The surface covered by this nanobody was a helical face of a RelE/ParE family toxin, from a type II toxin-antitoxin system of the Rhizobium/Agrobacterium group, where hydrophobic side chains lay among charged ones. All structures here were computed, and every reported gain, loss or lack of change is likewise an estimate rather than a measurement.

Target sequence: MPYEVVRHPLVKSDLLNITIFIGEYAGYDLAEAKIEQIEKTLHSLTDFPHIGNRRDEIYKDLRIAISAEKAVICFTVNDETMSIFIVCISYAGADWQARVKERG

Starting nanobody: EVQLVESGGGLVQAGGSLRLFCAASGFTFSDYSMAWLRQAPGKRREWVALIYEDGDTFYADSVKDRFTISRDNAKNTVSLQMNSLKPEDTAIYFCARFNDYKLDLWGQGTQVTVSS

Here is the predicted structure of the unmutated complex.
């Protein structure tokens, strides 16, 4: 039974920042490809909600998954409601721990 | 032809205000999220404000509570009200269209210069 994925409202701005970072550095065709890989990972969570590494010491029930080689997807899983909450997405070493603590 | 055209930039004293406008043409404006970005000399372009198709808004921390993005779907415009301007707000400001998860259309930009 698939889980429902819900995104923090600021995830769109995270993807915008990633798009601009990659696009200005290496071209917007590459940026589009990397964003598409991230989106595929996000969609895969509906079937595989428990992938990634647990980091409960940072935030209760936190998991992180790597996508597009350098993207860190930070999410929580609620098995009672069968839902996933995407807290933030960072790229290339951006401080995702601080974002999780602010948004979480 | 599909385009975005920014206007409203200029020279302003610190603490002052400006309102930027972006006119969109050639596409169904109400279907798209829109953003303002800016680029200071010698720096990377950064996002400033985002407005979704449904009117929800988001801001970069550096402009939060000072800038307000809004859209008028009847006039195909997005605007950026900038209050309490600081010298670090000096930049070229760009209007951009967000198609799904990518930015695929930009304007030419409008210069904002904030003097101390």
């Amino acid at each position: 039974m698939p889980y429902e994925v819900v995104r923090h409202p600021l995830v769109k701005s995270d993807l915008l920042n990633i798009t601009i970072f990659i696009g200005e550095y290496a071209g917007y065709d590459l940026a589009e490809a990397k964003i598409e890989q991230i989106e595929k990972t996000l969609h895969s969570l509906t079937d595989f909600p428990h992938i990634g590494n647990r980091r409960d010491e940072i935030y209760k029930d936190l998991r992180i998954a790597i996508s597009a080689e350098k993207a860190v997807i930070c999410f929580t899983v609620n098995d009672e409601t069968m839902s996933i909450f995407i807290v933030c997405i960072s790229y290339a070493g951006a401080d995702w721990q601080a974002r999780v603590k602010e948004r979480g | 032809e599909v385009q975005l055209v920014e206007s409203g930039g200029g020279l302003v004293q610190a603490g002052g205000s400006l309102r930027l406008f972006c006119a969109a043409s050639g596409f169904t404006f109400s279907d798209y999220s829109m953003a303002w970005l800016r680029q200071a000399p010698g720096k990377r372009r950064e996002w400033v404000a985002l407005i979704y198709e449904d009117g929800d808004t988001f801001y970069a921390d550096s402009v939060k509570d000072r800038f307000t993005i809004s859209r008028d779907n009847a006039k195909n415009t997005v605007s950026l009200q900038m209050n309490s301007l600081k010298p670090e707000d000096t930049a070229i400001y760009f209007c951009a269209r967000f198609n799904d998860y990518k930015l695929d259309l930009w304007g030419q930009g409008t210069q904002v210069t904030v003097s101390s």

Numbering runs sequentially along each chain, without an antibody scheme. In the starting model, the binder's S33 in CDR1 and Y52 and E53 in CDR2 gathered around target K12. CDR3 reached target L16, I20, E32, I35 and E39, while the binder's framework residues L37, R45, W47 and W106 covered a stretch from target S13 to Y28. Each mutant was made from the working design, the best so far, and compared with it.

Y52R gave a much poorer predicted binder than the starting design. The binder's tyrosine had donated a hydrogen bond to the backbone of target P9 and rested against target K12. With arginine, the complex could not be modelled reliably. Losing the ring and bringing a positive charge close to a lysine were both plausible costs.

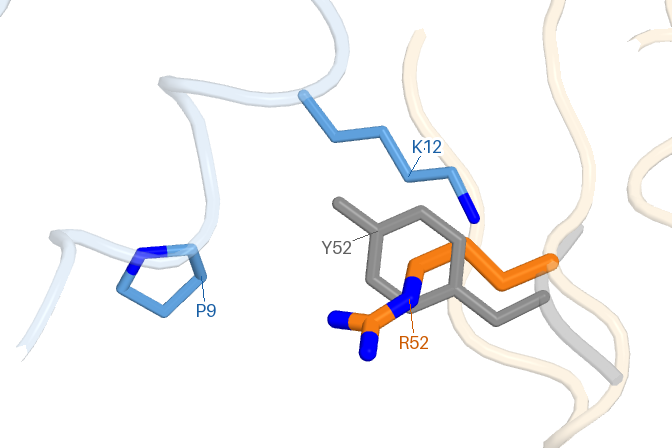
Y52R beside target P9 and K12, with the old side chain in gray, the new one in orange and target residues in blue. Dashes in these pictures mark polar contacts in a single prediction; a bond that most other predictions lack is treated as absent in the text.

F58M left predicted binding about the same. In CDR2, the phenylalanine had leaned on target P9 and L10, whereas methionine only grazed target S13 and N17. The binder's W47 also lost contact with S13, and its L50 with K12. That these losses cost so little suggested that the aromatic ring was dispensable.

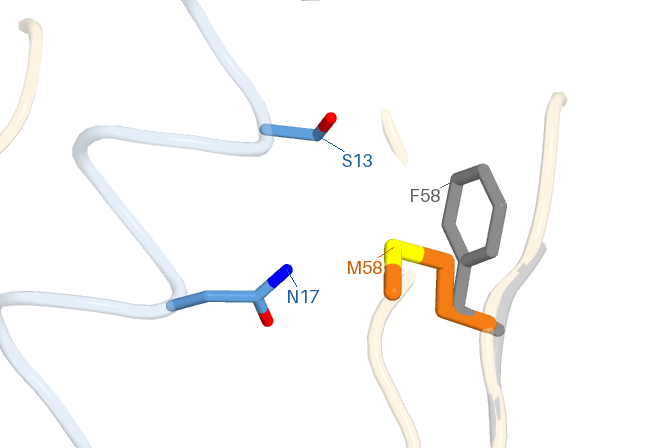
F58M near target S13 and N17, with the old binder laid onto the new pose.

With L103R, the nanobody became a much poorer predicted binder. This CDR3 leucine had sat against target L16 and I20, and no dependable pose emerged once it was replaced. Arginine probably suited that hydrophobic patch badly, since burying a charge means stripping away its water.

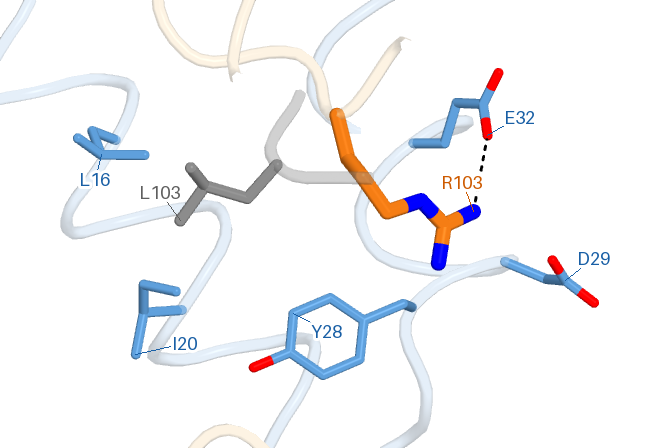
L103R among target L16, I20, Y28, D29 and E32.

F98L was neither a better nor a poorer predicted binder to any clear degree. Leucine at this CDR3 position touched target K12, just as phenylalanine had. A lysine has a hydrocarbon stem beneath its charged tip, and either side chain could apparently cover it. The starting sequence remained the working design.

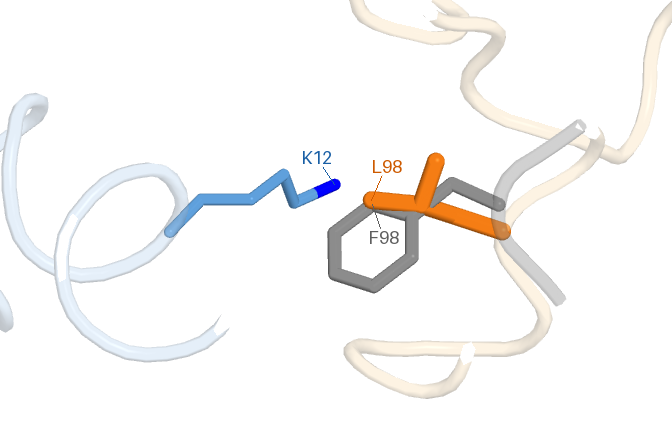
F98L next to target K12.

A35T+K102I made a poorer predicted binder. The binder's A35, in CDR1, had only brushed target L16, while K102, in CDR3, had lain against target E32 and formed a salt bridge with it. Isoleucine could not keep that charge pairing, and threonine put a hydroxyl near a leucine. The mutant's placement was uncertain, and either substitution could have been responsible.

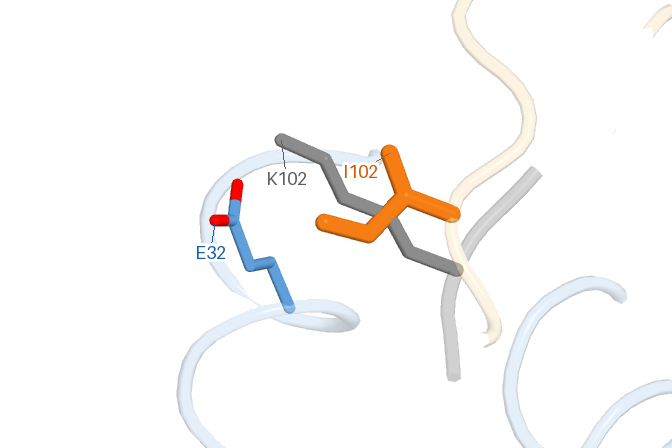
K102I next to target E32.

F98Q produced a much poorer predicted binder, with no trustworthy model of the complex. Set beside F98L, this was informative: leucine had preserved the contact with target K12, but glutamine, similar in size and polar, was not tolerated. The position therefore seemed to need a largely hydrophobic side chain.

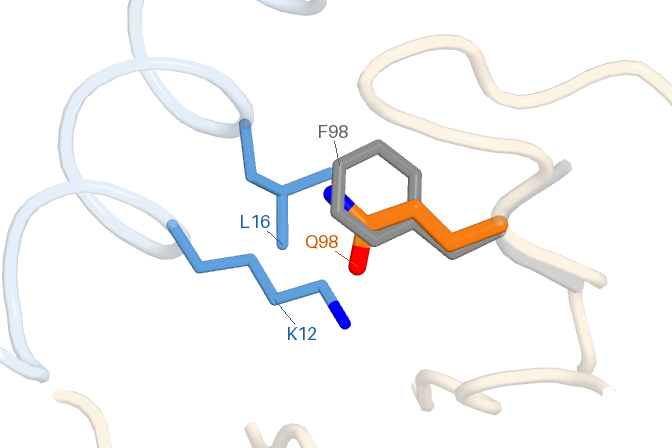
F98Q near target K12 and L16.

The pair L50G+F98L was a poorer predicted binder. The binder's L50, in CDR2, had covered target K12 and S13, and F98 had also met K12; the mutant's own contacts could not be established. Because F98L alone had been neutral, suspicion fell on the glycine, which removed a side chain and loosened the backbone. The two might also have thinned the packing around K12 together.

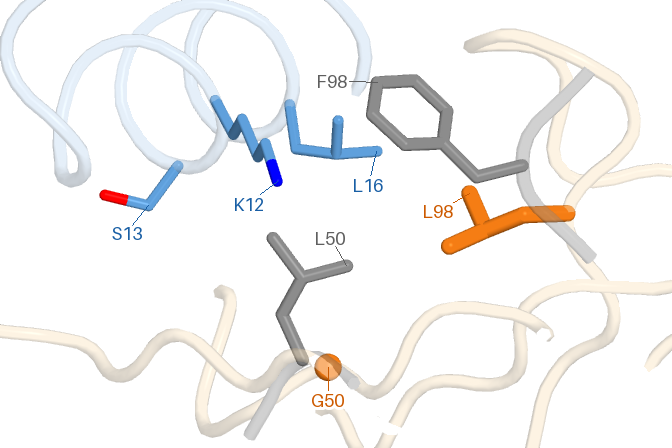
L50G+F98L around target K12, S13 and L16.

A35M+E53W also yielded a poorer predicted binder, whose position on the target remained unclear. Tryptophan removed the acid with which the binder's E53 had formed a salt bridge to target K12. Methionine added a long side chain where alanine had just reached target L16. A lost charge pair and crowding were both possible, and this mutant could not separate them.

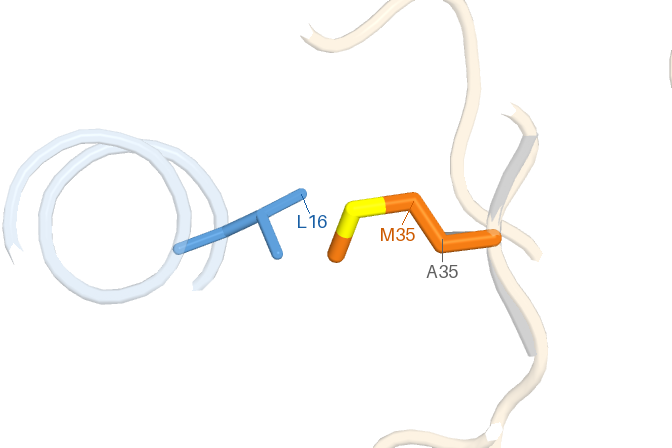
A35M near target L16, with the mutant laid onto the earlier design's pose.

Combining F58S+L103V gave a poorer predicted binder without a convincing pose. Serine gave up the binder's ring beside target P9 and L10, and valine shortened the side chain that had reached target L16 and I20. The earlier results made the valine a reasonable suspect, although neither substitution was tested alone.

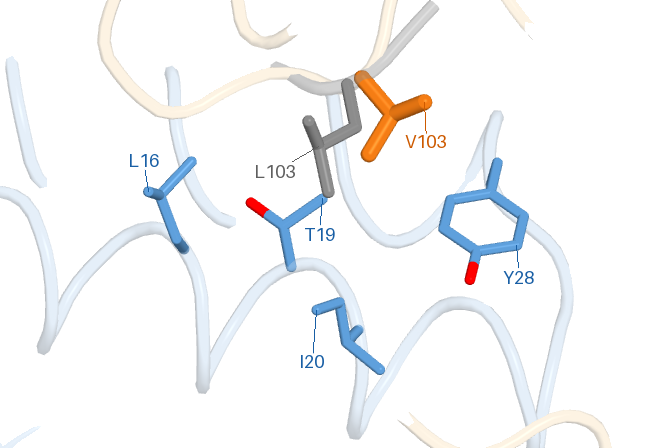
L103V among target L16, T19, I20 and Y28.

L103Y was a poorer predicted binder as well. Tyrosine offered plenty of nonpolar surface in place of the leucine against target L16 and I20, yet no reliable complex resulted. Arginine, valine and tyrosine had now all appeared here in poorer mutants, suggesting that the site favored leucine's size and shape as well as its hydrophobicity.

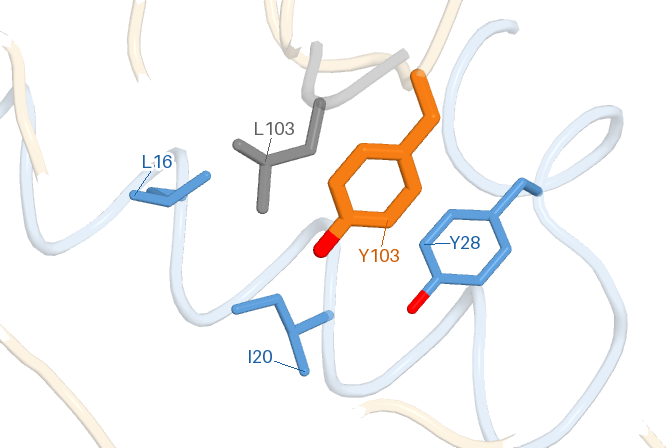
L103Y beside target L16, I20 and Y28.

S33Y led to a poorer predicted binder, and its contacts could not be assigned. The binder's small serine had made a hydrogen bond to target K12. Tyrosine also has a hydroxyl, but holds it much farther from the backbone, so it probably could not make the same bond in those close quarters.

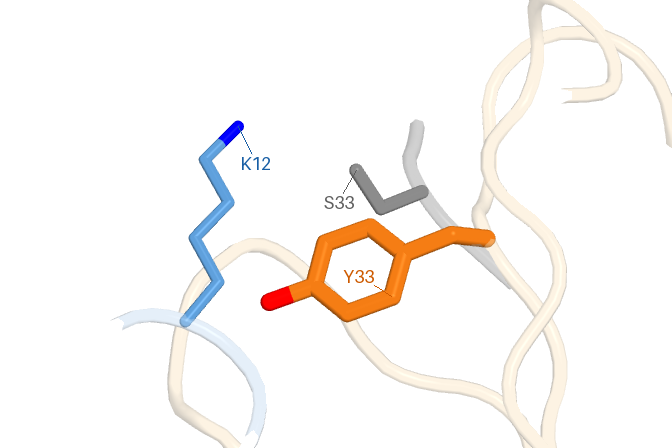
S33Y next to target K12.

F58A was a better predicted binder and became the working design. Alanine surrendered the ring's packing against target P9 and L10, keeping only glancing contact with L10 and S13, while the binder's L50 gained a contact with target L16. Removing bulk may have let the nanobody settle more closely on the helix. This was compatible with the neutral, still sizeable methionine, and the small serine had been tried only alongside L103V.

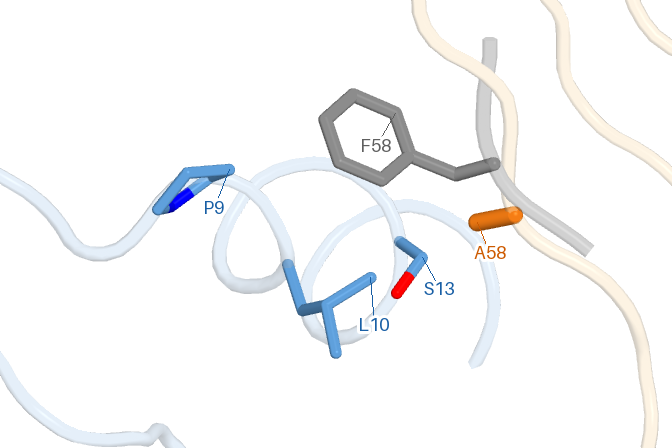
F58A near target P9, L10 and S13.

Against this new working design, Y101M+K102P was a much poorer predicted binder. The binder's Y101, in CDR3, had by now been touching target K12, L15, I35 and E39, with a hydrogen bond from its backbone to target T19. Its neighbor K102 had still been paired with target E32. The mutant lost both the ring and the charge and had no credible pose, leaving the cause open at this stage.

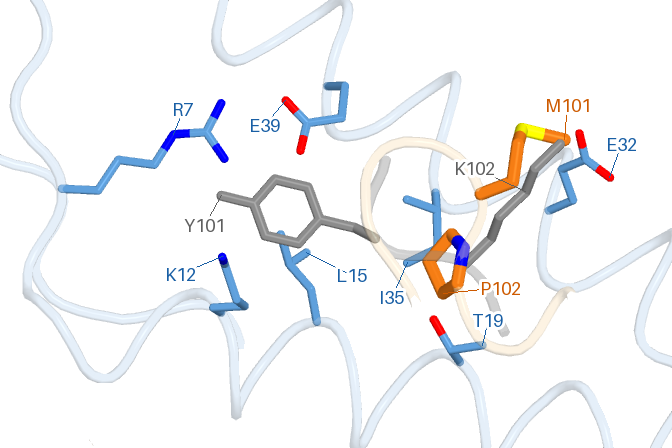
Y101M+K102P amid target K12, L15, T19, E32, I35 and E39, with the mutant laid onto the earlier design's pose.

Y52F+Y101H came out as a much poorer predicted binder. Phenylalanine still met target K12, but lacked the hydroxyl for the hydrogen bond to target P9 and lost contact with that residue. Histidine kept target I35 and E39 while letting go of K12, L15 and T19. Elsewhere, the binder's W47 parted from target I20 and its L50 from L16. The loosening was widespread and could not be assigned to either substitution.

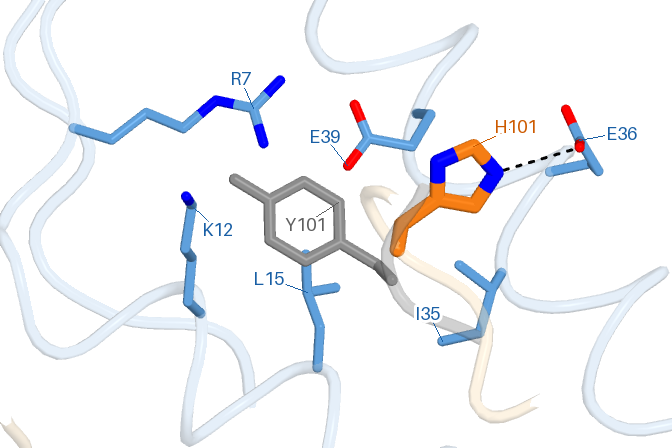
Y101H among target R7, K12, L15, I35, E36 and E39.

K102P alone made a much poorer predicted binder, again without a dependable pose. Proline removed the salt bridge to target E32 and restricted the CDR3 backbone, either of which might have mattered. This substitution was enough to account for the result of Y101M+K102P, so that pair had revealed little about the methionine.

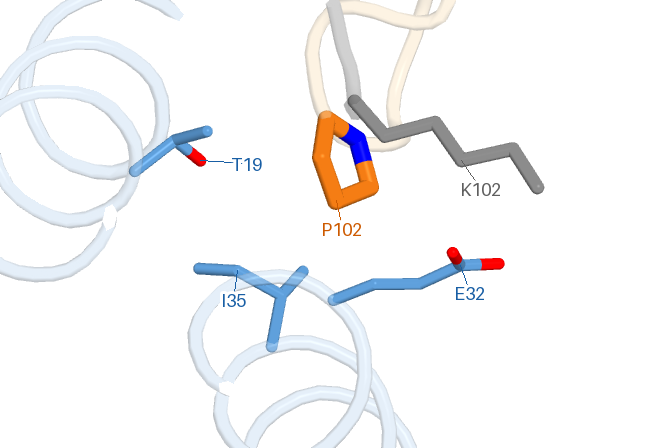
K102P near target T19, E32 and I35.

S33P+Y101V was a much poorer predicted binder that could not be placed with any certainty. Proline had no hydroxyl to continue the binder's hydrogen bond to target K12, and valine was probably too short to span target K12, L15, I35 and E39 as tyrosine had. Their separate costs remained unknown.

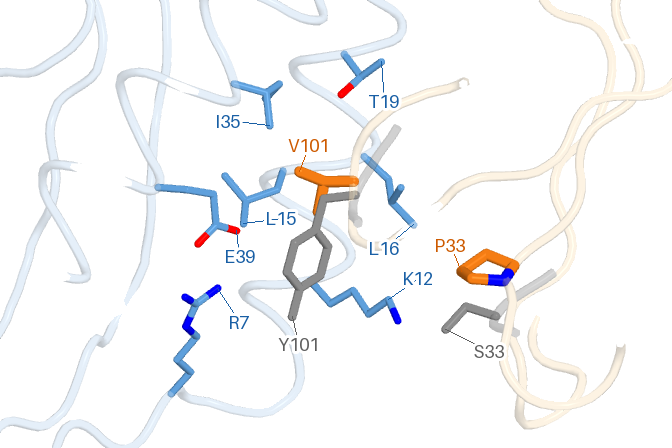
S33P+Y101V around target K12, L15, L16, T19, I35 and E39.

F98Y+Y101M gave a better predicted binder, and both substitutions joined F58A in the working design. The binder's F98 had been lying against target L16; tyrosine kept that contact and added a hydrogen bond to the L16 backbone. Unlike glutamine, it supplied a polar group while retaining a hydrophobic ring. Methionine kept target I35 and reached E36, giving up K12, L15, T19 and E39, while the binder's D100 came into contact with K12. The new hydrogen bond was an attractive explanation, but the gain could be credited only to the pair.

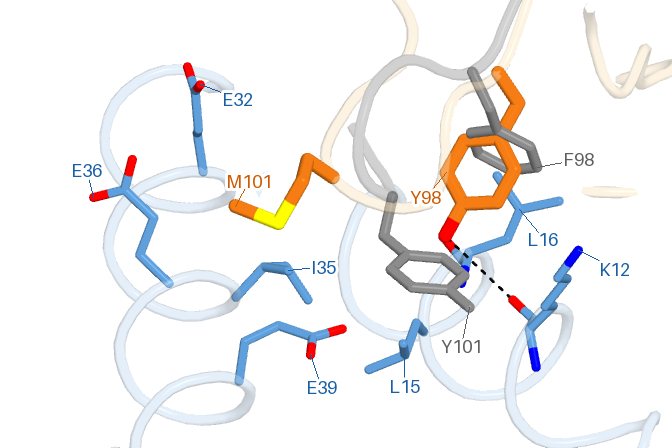
F98Y+Y101M among target K12, L15, L16, E32, I35, E36 and E39.

Adding A35P made a better predicted binder and was carried forward. Where the binder's alanine had scarcely reached target L16, proline sat firmly against it. Its compact, nonpolar ring probably filled a small gap. The polar threonine and longer methionine may have fitted less well, though each had come with a second substitution that could explain its result.

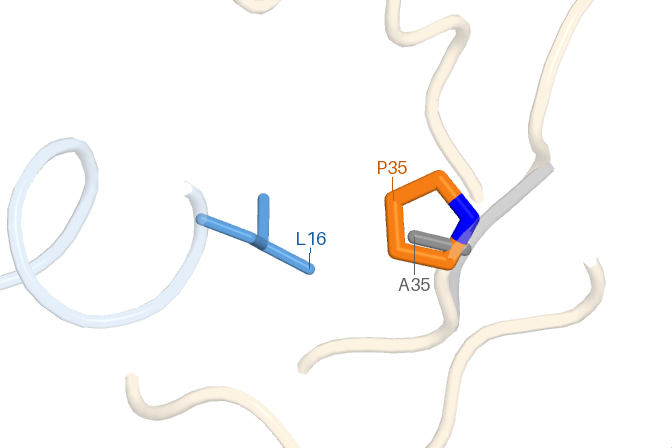
A35P next to target L16.

The best design overall carried A35P+F58A+F98Y+Y101M. It was a much better predicted binder than the starting nanobody, although its modelled interface was only moderately certain.

Final nanobody: EVQLVESGGGLVQAGGSLRLFCAASGFTFSDYSMPWLRQAPGKRREWVALIYEDGDTAYADSVKDRFTISRDNAKNTVSLQMNSLKPEDTAIYFCARYNDMKLDLWGQGTQVTVSS

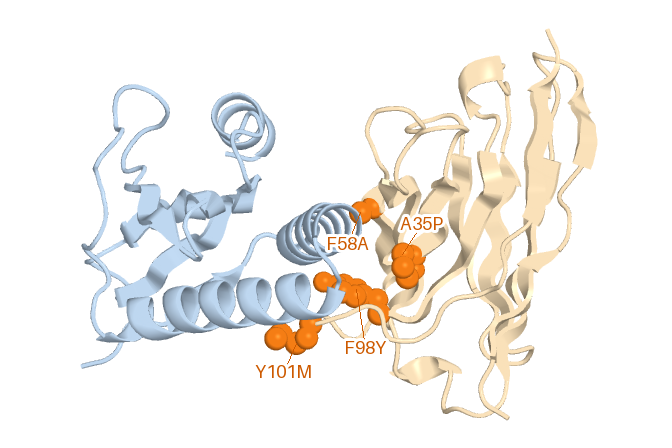
The whole final complex, with the target in pale blue, the binder in pale orange and the side chains that differ from the start as orange spheres.

Taken together, the predictions favored a close hydrophobic fit around target L16 and I20. The binder supplied it through P35, L50, Y98 and L103, supported by framework L37 and W47. Leucine was the preferred side chain at 103. Position 98 accepted phenylalanine, leucine or tyrosine, the last adding a hydrogen bond to the target backbone.

Target K12 was the other center of the interface, and the favored design served both its stem and its charge. Binder L50 and Y52 lay along it, the small S33 made a hydrogen bond, and the acidic E53 and D100 formed salt bridges. Y52 also used its hydroxyl to reach the backbone of target P9. Farther out, basic K102 and R45 paired with target E32 and E24, while hydrophobic M101 and W106 covered target I35 and Y28. The framework contacts were never tested by substitution.

The predictions argued against arginine at binder positions 52 and 103, tyrosine at 33 and 103, glutamine at 98 and proline at 102. They favored modest size elsewhere: alanine at 58, where a large ring was unnecessary, and a compact proline at 35 against target L16.